The starting design was an 81-residue minibinder against a GH16 domain-containing protein from Streptomycetaceae.

Target sequence: MNNWTGCTLTRENWWLSHGIWTFDPPVHIYNGQQGSWASESNGFATGTEGYARFFADNCANPVLNSRSIQVHWNNPYVGSNSYDSNGTDTKFYVPQPAGGGGNNATAEFSAWGL

Starting design: QQSGQQSGDNLPSPEALDAFRSWLRRQFKESPEVRKVFSEEEIDYKFKDLKEPYESGQMKNLEALKELFKKLVEAALAAQQ

Modelled complex:
Amino acid sequence: MNNWTGCTLTRENWWLSHGIWTFDPPVHIYNGQQGSWASESNGFATGTEGYARFFADNCANPVLNSRSIQVHWNNPYVGSNSYDSNGTDTKFYVPQPAGGGGNNATAEFSAWGL
Amino acid sequence: QQSGQQSGDNLPSPEALDAFRSWLRRQFKESPEVRKVFSEEEIDYKFKDLKEPYESGQMKNLEALKELFKKLVEAALAAQQ
Repeated sequence: MNNWTGCTLTRENWWLSHGIWTFDPPVHIYNGQQGSWASESNGFATGTEGYARFFADNCANPVLNSRSIQVHWNNPYVGSNSYDSNGTDTKFYVPQPAGGGGNNATAEFSAWGL
Repeated sequence: QQSGQQSGDNLPSPEALDAFRSWLRRQFKESPEVRKVFSEEEIDYKFKDLKEPYESGQMKNLEALKELFKKLVEAALAAQQ
């Protein structure tokens, strides 16, 4: 996830409904930086699905402080991959990620302050 | 080693970024919809944020930045509903 918000993003909560972590979300994503993480299927017909939530602080625009961003990925065993940013505060804009197709998908989220 | 820049074609230039900054300020001055959601100070924040993917080579041209700003305005208007 690219952080274009003008804030420091700090890991708040992260969890999987399916699969296992390859590696966890970072504790911080500083403004102008990319944070990355990965999950994978944990075996037979599982796919992977998860959420990562960050809160914003040290914002250049102070209106954004203490607001949260949440992203969701679902790479099912059968069917198409899907992504959303439901649960994100209305002062952030997190569009559909770039990429995200295929069984070994890389999805690039970007976050903006509004 | 990889350069994060778009060498030789769309290198970020001070002139191109100045033109984009001027374009943003004009949107603020000429559009009631922009002024409804962003203050003049917030337009300056938007310039600082939007230039980053251009300078890193993730956004290939200034027209893509203008489209992104329009999407930010649309999202901000929707968030006021």

The binder sat on the target mainly through helices 3 and 4. Its Glu52, Pro53 and Gln58 lay against target Trp4, while Leu50, Pro53, Leu68 and Leu72 covered target Trp112. Binder Phe38, Lys46, Leu72 and Ala75 surrounded target Leu114, with the last two also touching Tyr93, and binder Ala79 rested on Thr90. Binder Tyr45 lay across target Ala60 and Asn61. Hydrogen bonds ran from binder Tyr45 to the Ala60 backbone, Lys46 to the Gly113 backbone, and Glu42 to Asn61.

All structures and binding outcomes here were predictions from modelled interfaces, not measurements. Each variant was compared with the parent sequence, the best design up to that point.

## Variant 1: D49N

D49N was predicted to weaken binding to the target. In binder helix 3, Asp49 and its neutral replacement both only grazed target Trp4, Thr5, Gly6 and Trp112, and binder Glu52 gained a hydrogen bond to target Asn31. These contacts did not explain the decline. The mutation was dropped.

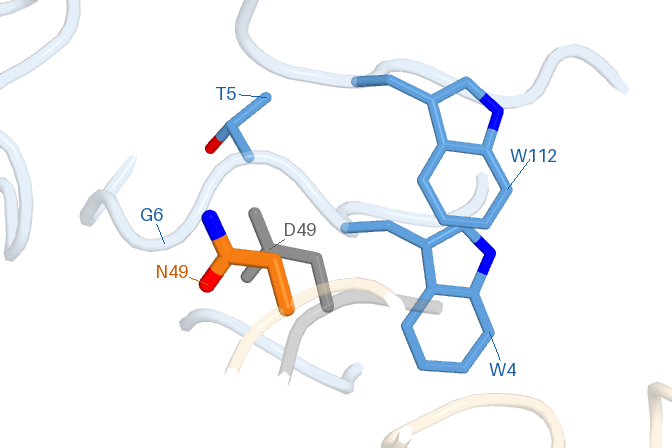
D49N beside target Trp4, Thr5, Gly6 and Trp112, with the old side chain gray, the new one orange and target residues blue. Here and below, any dashes link polar atoms that lie close in one sampled model; a bond that most other predictions lack is treated as absent in the text.

## Variant 2: Y45R and P53I

With Y45R and P53I introduced into helix 3, predicted binding weakened sharply, and no reliable pose emerged. Arginine replaced the ring lying on target Ala60 and Asn61, while isoleucine put a larger, branched group where proline had met Trp4 and Trp112. Either could have spoiled the fit, and neither was kept.

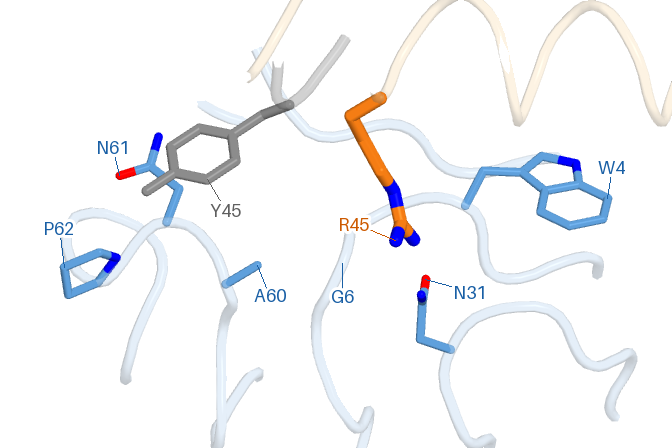
Y45R with target Ala60, Asn61 and Pro62 among the surrounding residues.

## Variant 3: E42M and Y45R

Together, E42M and Y45R gave a lower predicted affinity. Binder Met42 could not reproduce the glutamate's hydrogen bond to target Asn61. Arg45 still touched Ala60 but lacked the tyrosine's backbone hydrogen bond and Asn61 packing, and binder Lys46 slipped off Leu114. This thinner contact probably accounted for the loss, and the parent stayed.

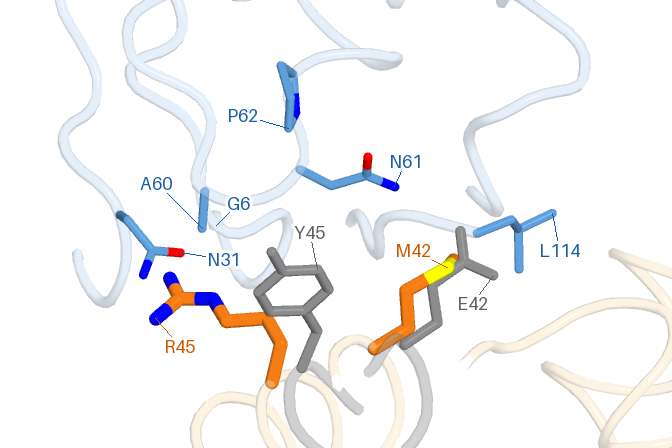
Y45R and E42M near target Ala60, Asn61 and Leu114.

## Variant 4: S7N and P53A

S7N and P53A were evaluated next, and this binder was predicted to bind more strongly than the parent. Binder loop position 7 had no lasting target contact in either form. Ala53 kept the proline's packing on target Trp4 and Trp112, while neighbouring Glu52 gained a hydrogen bond to Asn31 and contact with Gly32. Alanine suits a helix better than proline and may have let helix 3 settle, although it was not tested alone. Both mutations were carried forward.

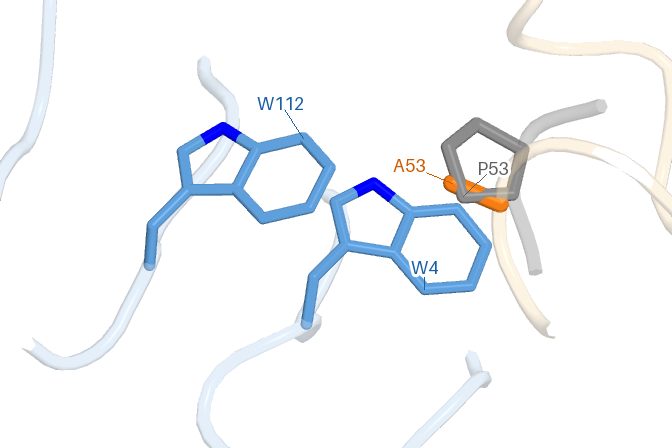
P53A against target Trp4 and Trp112.

## Variant 5: F38I and Y45S

In the F38I and Y45S variant, modelled binding was far weaker than in the parent, with no dependable pose. The binder gave up aromatic rings at loop position 38, against target Leu114, and at position 45, against Ala60 and Asn61. The smaller replacements probably left these surfaces poorly covered, and both were discarded.

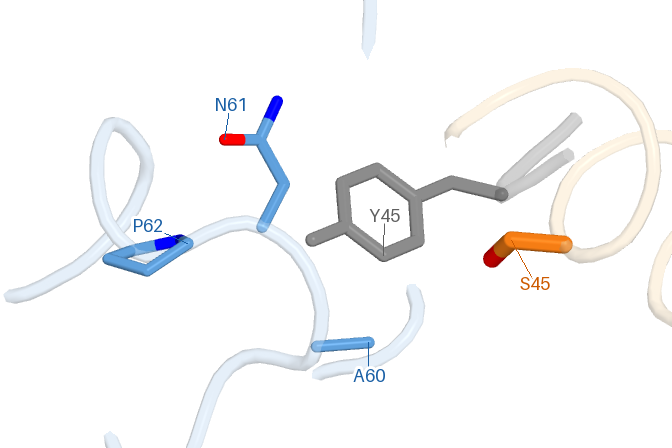
Y45S near target Ala60, Asn61 and Pro62.

## Variant 6: K46I and A75D

K46I and A75D greatly weakened predicted binding and left the pose unresolved. Isoleucine removed the polar tip of binder Lys46, beside target Gly113 and Leu114. Aspartate brought a charge to helix 4 where Ala75 had nestled against Tyr93 and Leu114, a potentially costly place to bury one. Their effects could not be separated, and neither was retained.

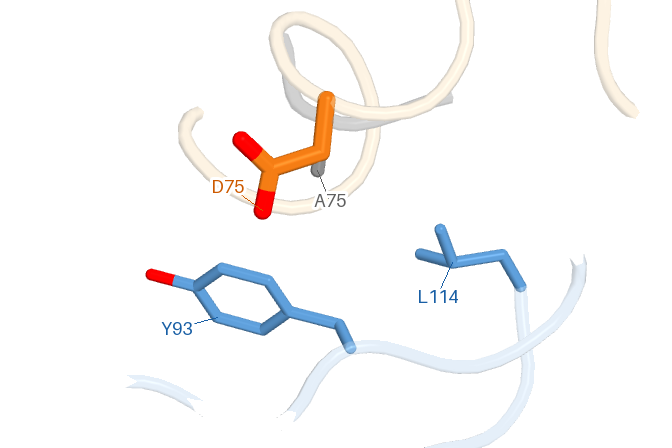
A75D laid onto the parent's pose beside target Tyr93 and Leu114.

## Variant 7: K71E

When K71E was introduced, predicted binding improved. Lys71 in binder helix 4 had only brushed target Tyr93, whereas Glu71 packed against it and formed a hydrogen bond. A carboxylate is a good acceptor for a tyrosine hydroxyl, which plausibly explained the gain from this single mutation. It joined the parent sequence.

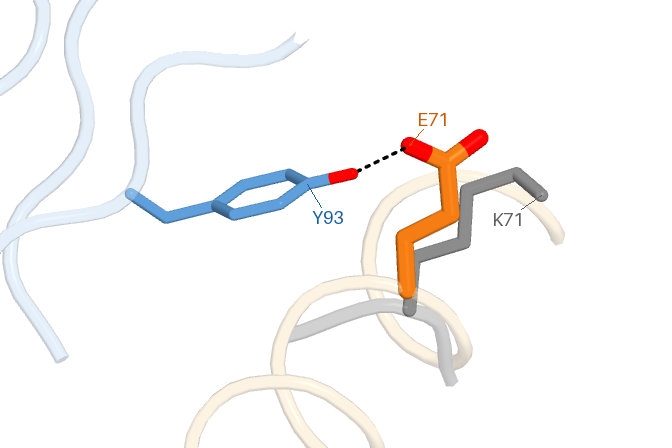
K71E next to target Tyr93.

## Variant 8: K46L

Introduced alone, K46L gave a severely compromised predicted affinity and no trustworthy pose. Binder Lys46 had combined packing on target Leu114 with a hydrogen bond to the Gly113 backbone. A branched, wholly nonpolar side chain apparently suited this spot poorly, perhaps because of the polar backbone nearby. Lysine stayed.

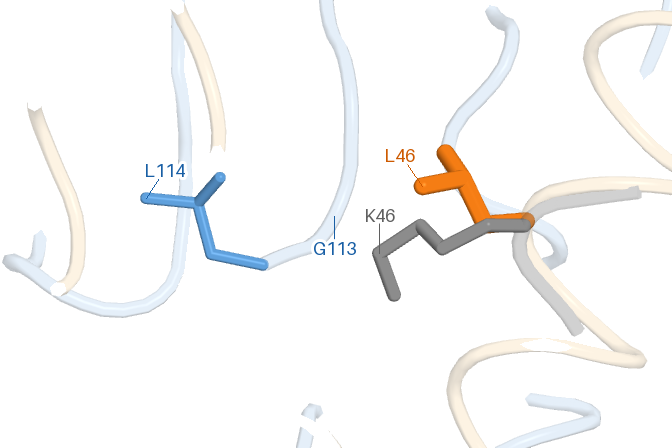
K46L placed on the parent's pose near target Gly113 and Leu114.

## Variant 9: Y45D and K46Y

The binder carrying Y45D and K46Y was predicted to bind far more weakly than the parent, and could not be placed reliably. Aspartate offered little to replace the ring on target Ala60 and Asn61, while tyrosine put a bulky ring where flexible lysine had met Gly113 and Leu114. Either or both may have been responsible, and the pair was dropped.

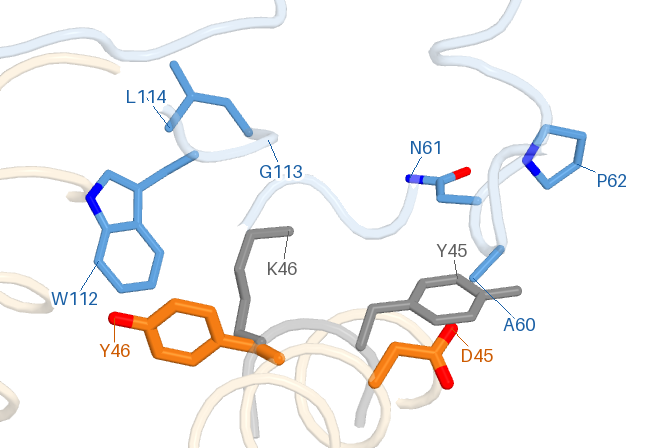
K46Y and Y45D laid onto the parent's pose near target Ala60, Asn61, Gly113 and Leu114.

## Variant 10: Q1M and L72E

In the Q1M and L72E variant, the computed interaction was much weaker, with no credible pose. Binder Gln1 had made no stable target contact, but Leu72 in helix 4 had sat among target Tyr93, Trp112 and Leu114. A charge in that hydrophobic cluster was the likelier cause. Neither mutation was kept.

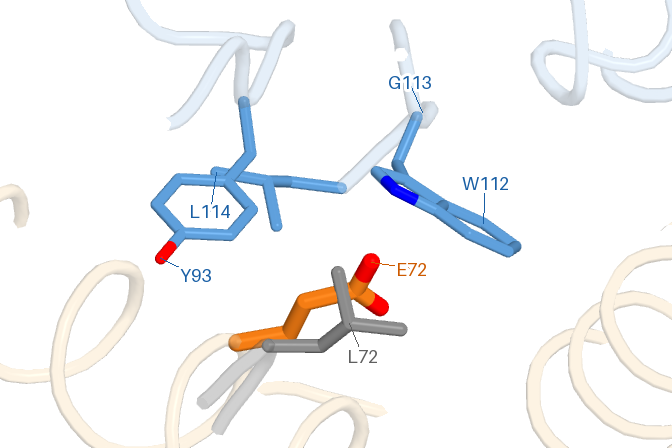
L72E placed on the parent's pose among target Tyr93, Trp112 and Leu114.

## Variant 11: Q1S and K46F

Q1S and K46F markedly weakened predicted binding, and the pose was again uncertain. With binder position 1 outside the interface, suspicion fell on Phe46. Like leucine, it offered only a hydrophobic surface to target Gly113 and Leu114. The parent was unchanged.

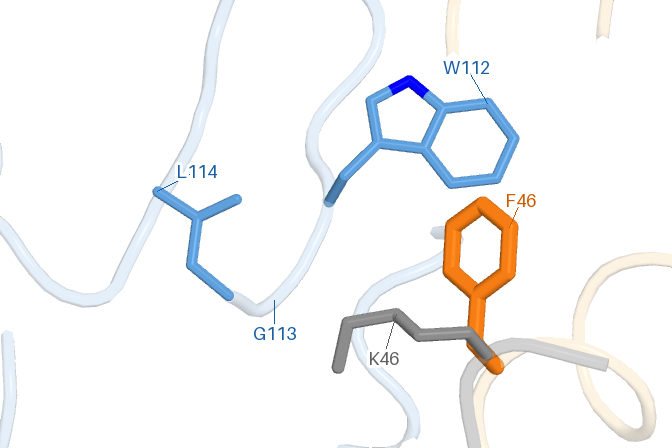
K46F laid onto the parent's pose beside target Trp112, Gly113 and Leu114.

## Variant 12: A19E and L68M

Once A19E and L68M were introduced, binding was predicted to improve. Position 19 in binder helix 1 stayed clear of the target. In helix 4, Met68 kept the leucine's contact with target Trp112 and also reached Tyr93, which binder Leu72 no longer packed against. Methionine's longer, flexible chain may have fitted the rings better, though a contribution from Glu19 could not be excluded. Both entered the parent sequence.

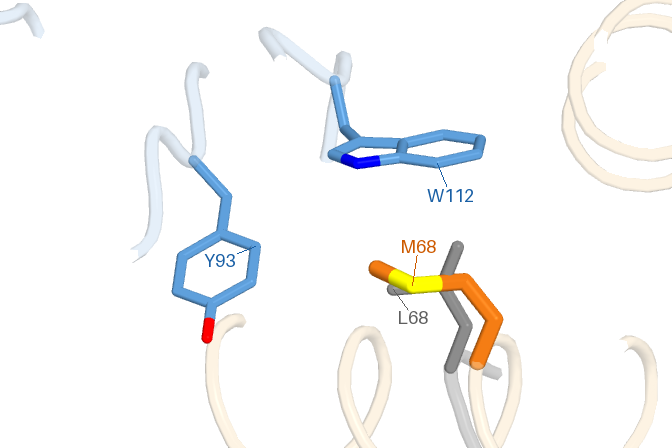
L68M with target Tyr93 and Trp112.

## Variant 13: E42R and L72V

E42R and L72V gave a greatly reduced predicted affinity, without a convincing pose. Binder Glu42 by then only skimmed target Asn61, Lys91 and Leu114, and arginine would have brought a positive charge near that lysine. Valine shortened the side chain that had packed on Trp112 and Leu114. Repulsion and lost packing were both plausible, and neither mutation was adopted.

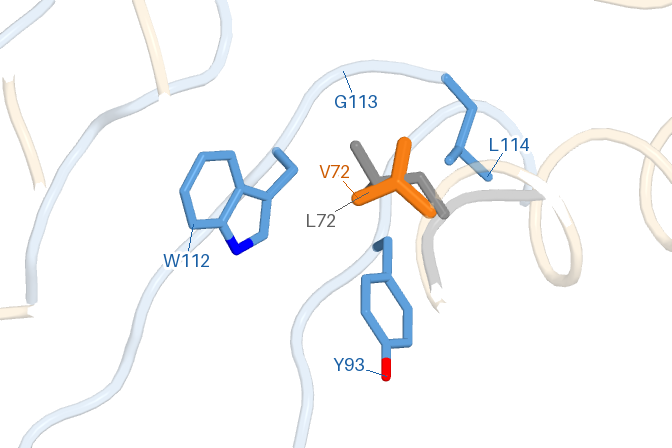
L72V near target Tyr93, Trp112 and Leu114.

## Variant 14: Y45I and A76Y

Y45I and A76Y were evaluated together, and this binder was predicted to bind much more weakly than the parent. Binder Ile45 still covered target Ala60 and Asn61 but had no hydroxyl for the backbone hydrogen bond. Tyr76 in helix 4 touched Leu114, as alanine had, and binder Glu52 left Gly32. The missing bond or the added bulk may have been costly, and both mutations were set aside.

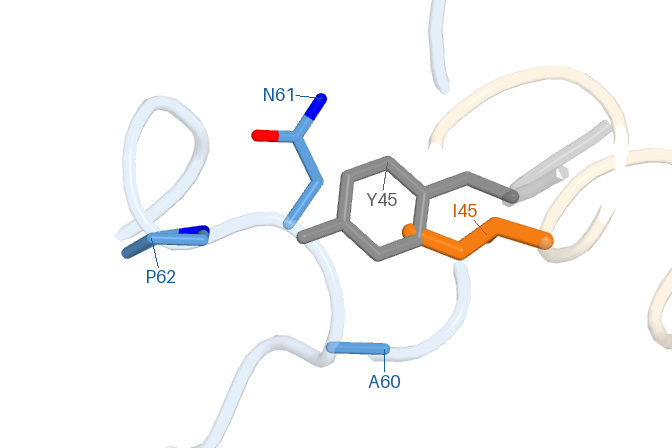
Y45I against target Ala60, Asn61 and Pro62.

## Variant 15: L50V and M68I

In the L50V and M68I variant, predicted binding was far weaker than in the parent. Binder Val50 no longer reached target Trp112, and Ile68 kept Trp112 but lost Tyr93. The pose shifted, breaking the binder's Tyr45 hydrogen bond and pulling Lys46 off target Leu114 and Asp49 off Trp4. New contacts from binder Gln58, Met59 and Leu72 did not compensate. The shorter, beta-branched side chains seemed to lack the necessary reach, and were not kept.

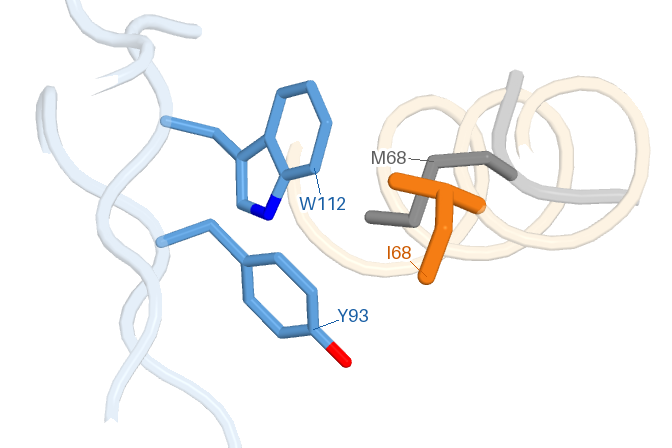
M68I beside target Tyr93 and Trp112.

## Variant 16: E52N and Q58K

E52N and Q58K strengthened predicted binding. Both binder positions stayed on target Trp4, and Lys58, in the loop after helix 3, added a salt bridge to Glu108. Asn52 gave up the glutamate's contact with Gly32, and binder Ala53 left Trp112. The new charge pair was the most evident explanation, though the mutations were not tested separately. Both were carried forward.

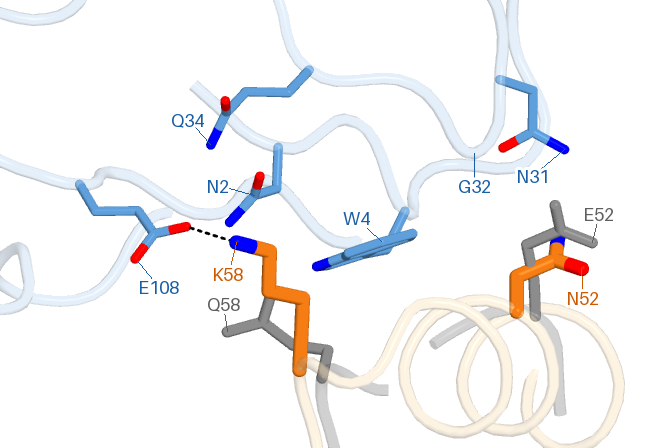
Q58K and E52N near target Trp4, Gly32 and Glu108.

## Variant 17: K46H

With K46H introduced, predicted binding stayed about the same. Binder His46 packed on target Leu114 without the hydrogen bond to Gly113, and binder Ala53 regained Trp112. That bond was therefore apparently dispensable. Histidine's polar, compact ring may have been tolerated where leucine and phenylalanine were not. The parent kept lysine.

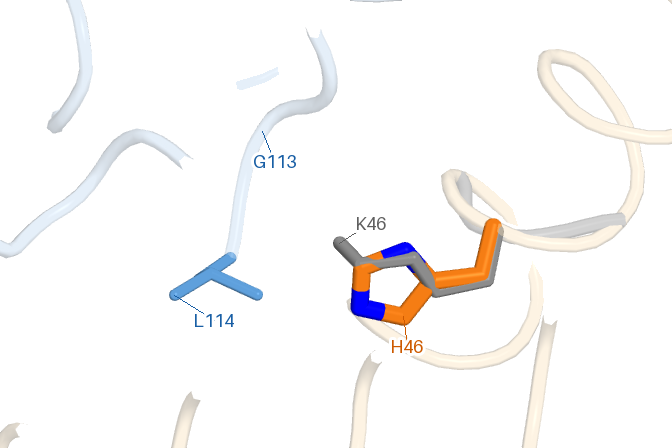
K46H next to target Gly113 and Leu114.

## Variant 18: E42K and A53G

Introduced into helix 3, E42K and A53G lowered the predicted affinity. Binder Lys42 put a positive charge close to target Lys91, and Gly53, lacking alanine's methyl group, scarcely met Trp4. Binder Asn52 and Ser56 also left Trp4, and Leu72 left Leu114, despite new packing of Asn52 on Gly32 and Lys58 on Glu108. Repulsion and looser packing could both have contributed. The pair was discarded.

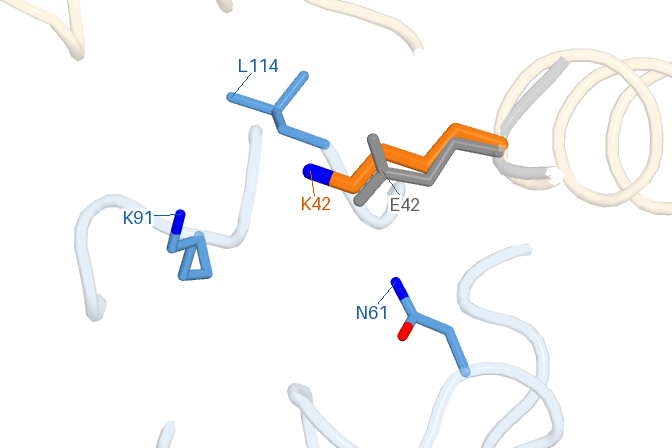
E42K near target Asn61, Lys91 and Leu114.

## Variant 19: K46H and D49M

The binder with K46H and D49M was predicted to bind about as strongly as the parent. His46 again kept target Leu114 without bonding to Gly113. Binder Asp49 had by then settled on Trp4 and Trp112, and Met49 packed on Trp4 and Gly6 instead. Binder Tyr45 moved its backbone hydrogen bond from target Ala60 to Thr5 and packed on Thr5 and Gly113. The exchanges seemed to balance, and the parent stayed.

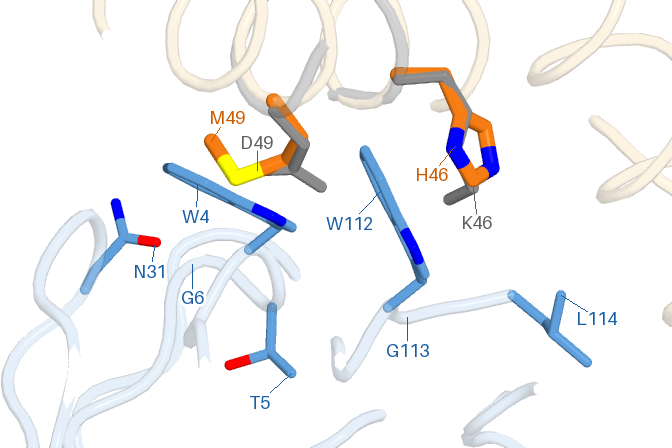
D49M and K46H among target Trp4, Gly6, Trp112, Gly113 and Leu114.

## The final design and the target's preferences

Variant 16 was the best overall, carrying S7N, A19E, E52N, P53A, Q58K, L68M and K71E. Its modelled interface was confident, and its predicted binding was far stronger than the starting design's.

Final sequence: QQSGQQNGDNLPSPEALDEFRSWLRRQFKESPEVRKVFSEEEIDYKFKDLKNAYESGKMKNLEALKEMFKELVEAALAAQQ

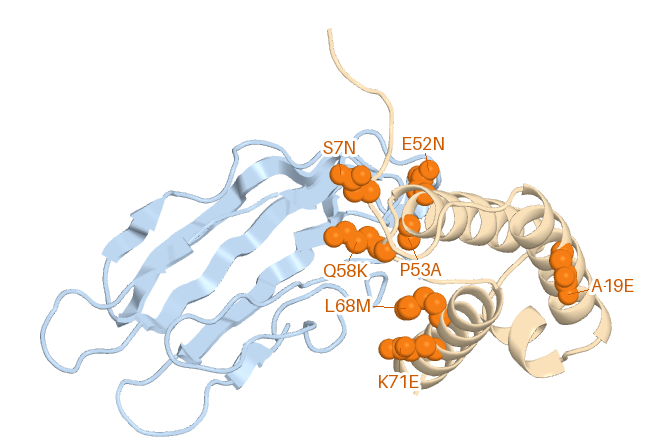
The final complex, with the target pale blue, the binder pale orange and side chains that differ from the start as orange spheres.

The predictions favored close hydrophobic cover of target Tyr93, Trp112 and Leu114, supplied by binder Phe38, Leu50, Met59, Met68, Leu72 and Ala75. Target Trp4 was enclosed by binder Asp49, Asn52, Ala53, Ser56 and Lys58, with the small, helix-forming alanine preferred at 53. Around this core, they favored glutamate at binder position 71 for target Tyr93 and lysine at 58 for Glu108. Binder position 45 did best with tyrosine, able both to pack and to donate a hydrogen bond to the backbone, while 46 accepted lysine or histidine.

The predictions disfavored leucine at binder position 46 and asparagine at 49, each tested alone. Other warnings came from paired mutations and were less certain: other hydrophobic side chains at 46, any tested replacement of Tyr45, acidic residues at 72 or 75, beta-branched residues at 50, 53, 68 or 72, glycine at 53, and a positive charge at 42 facing target Lys91.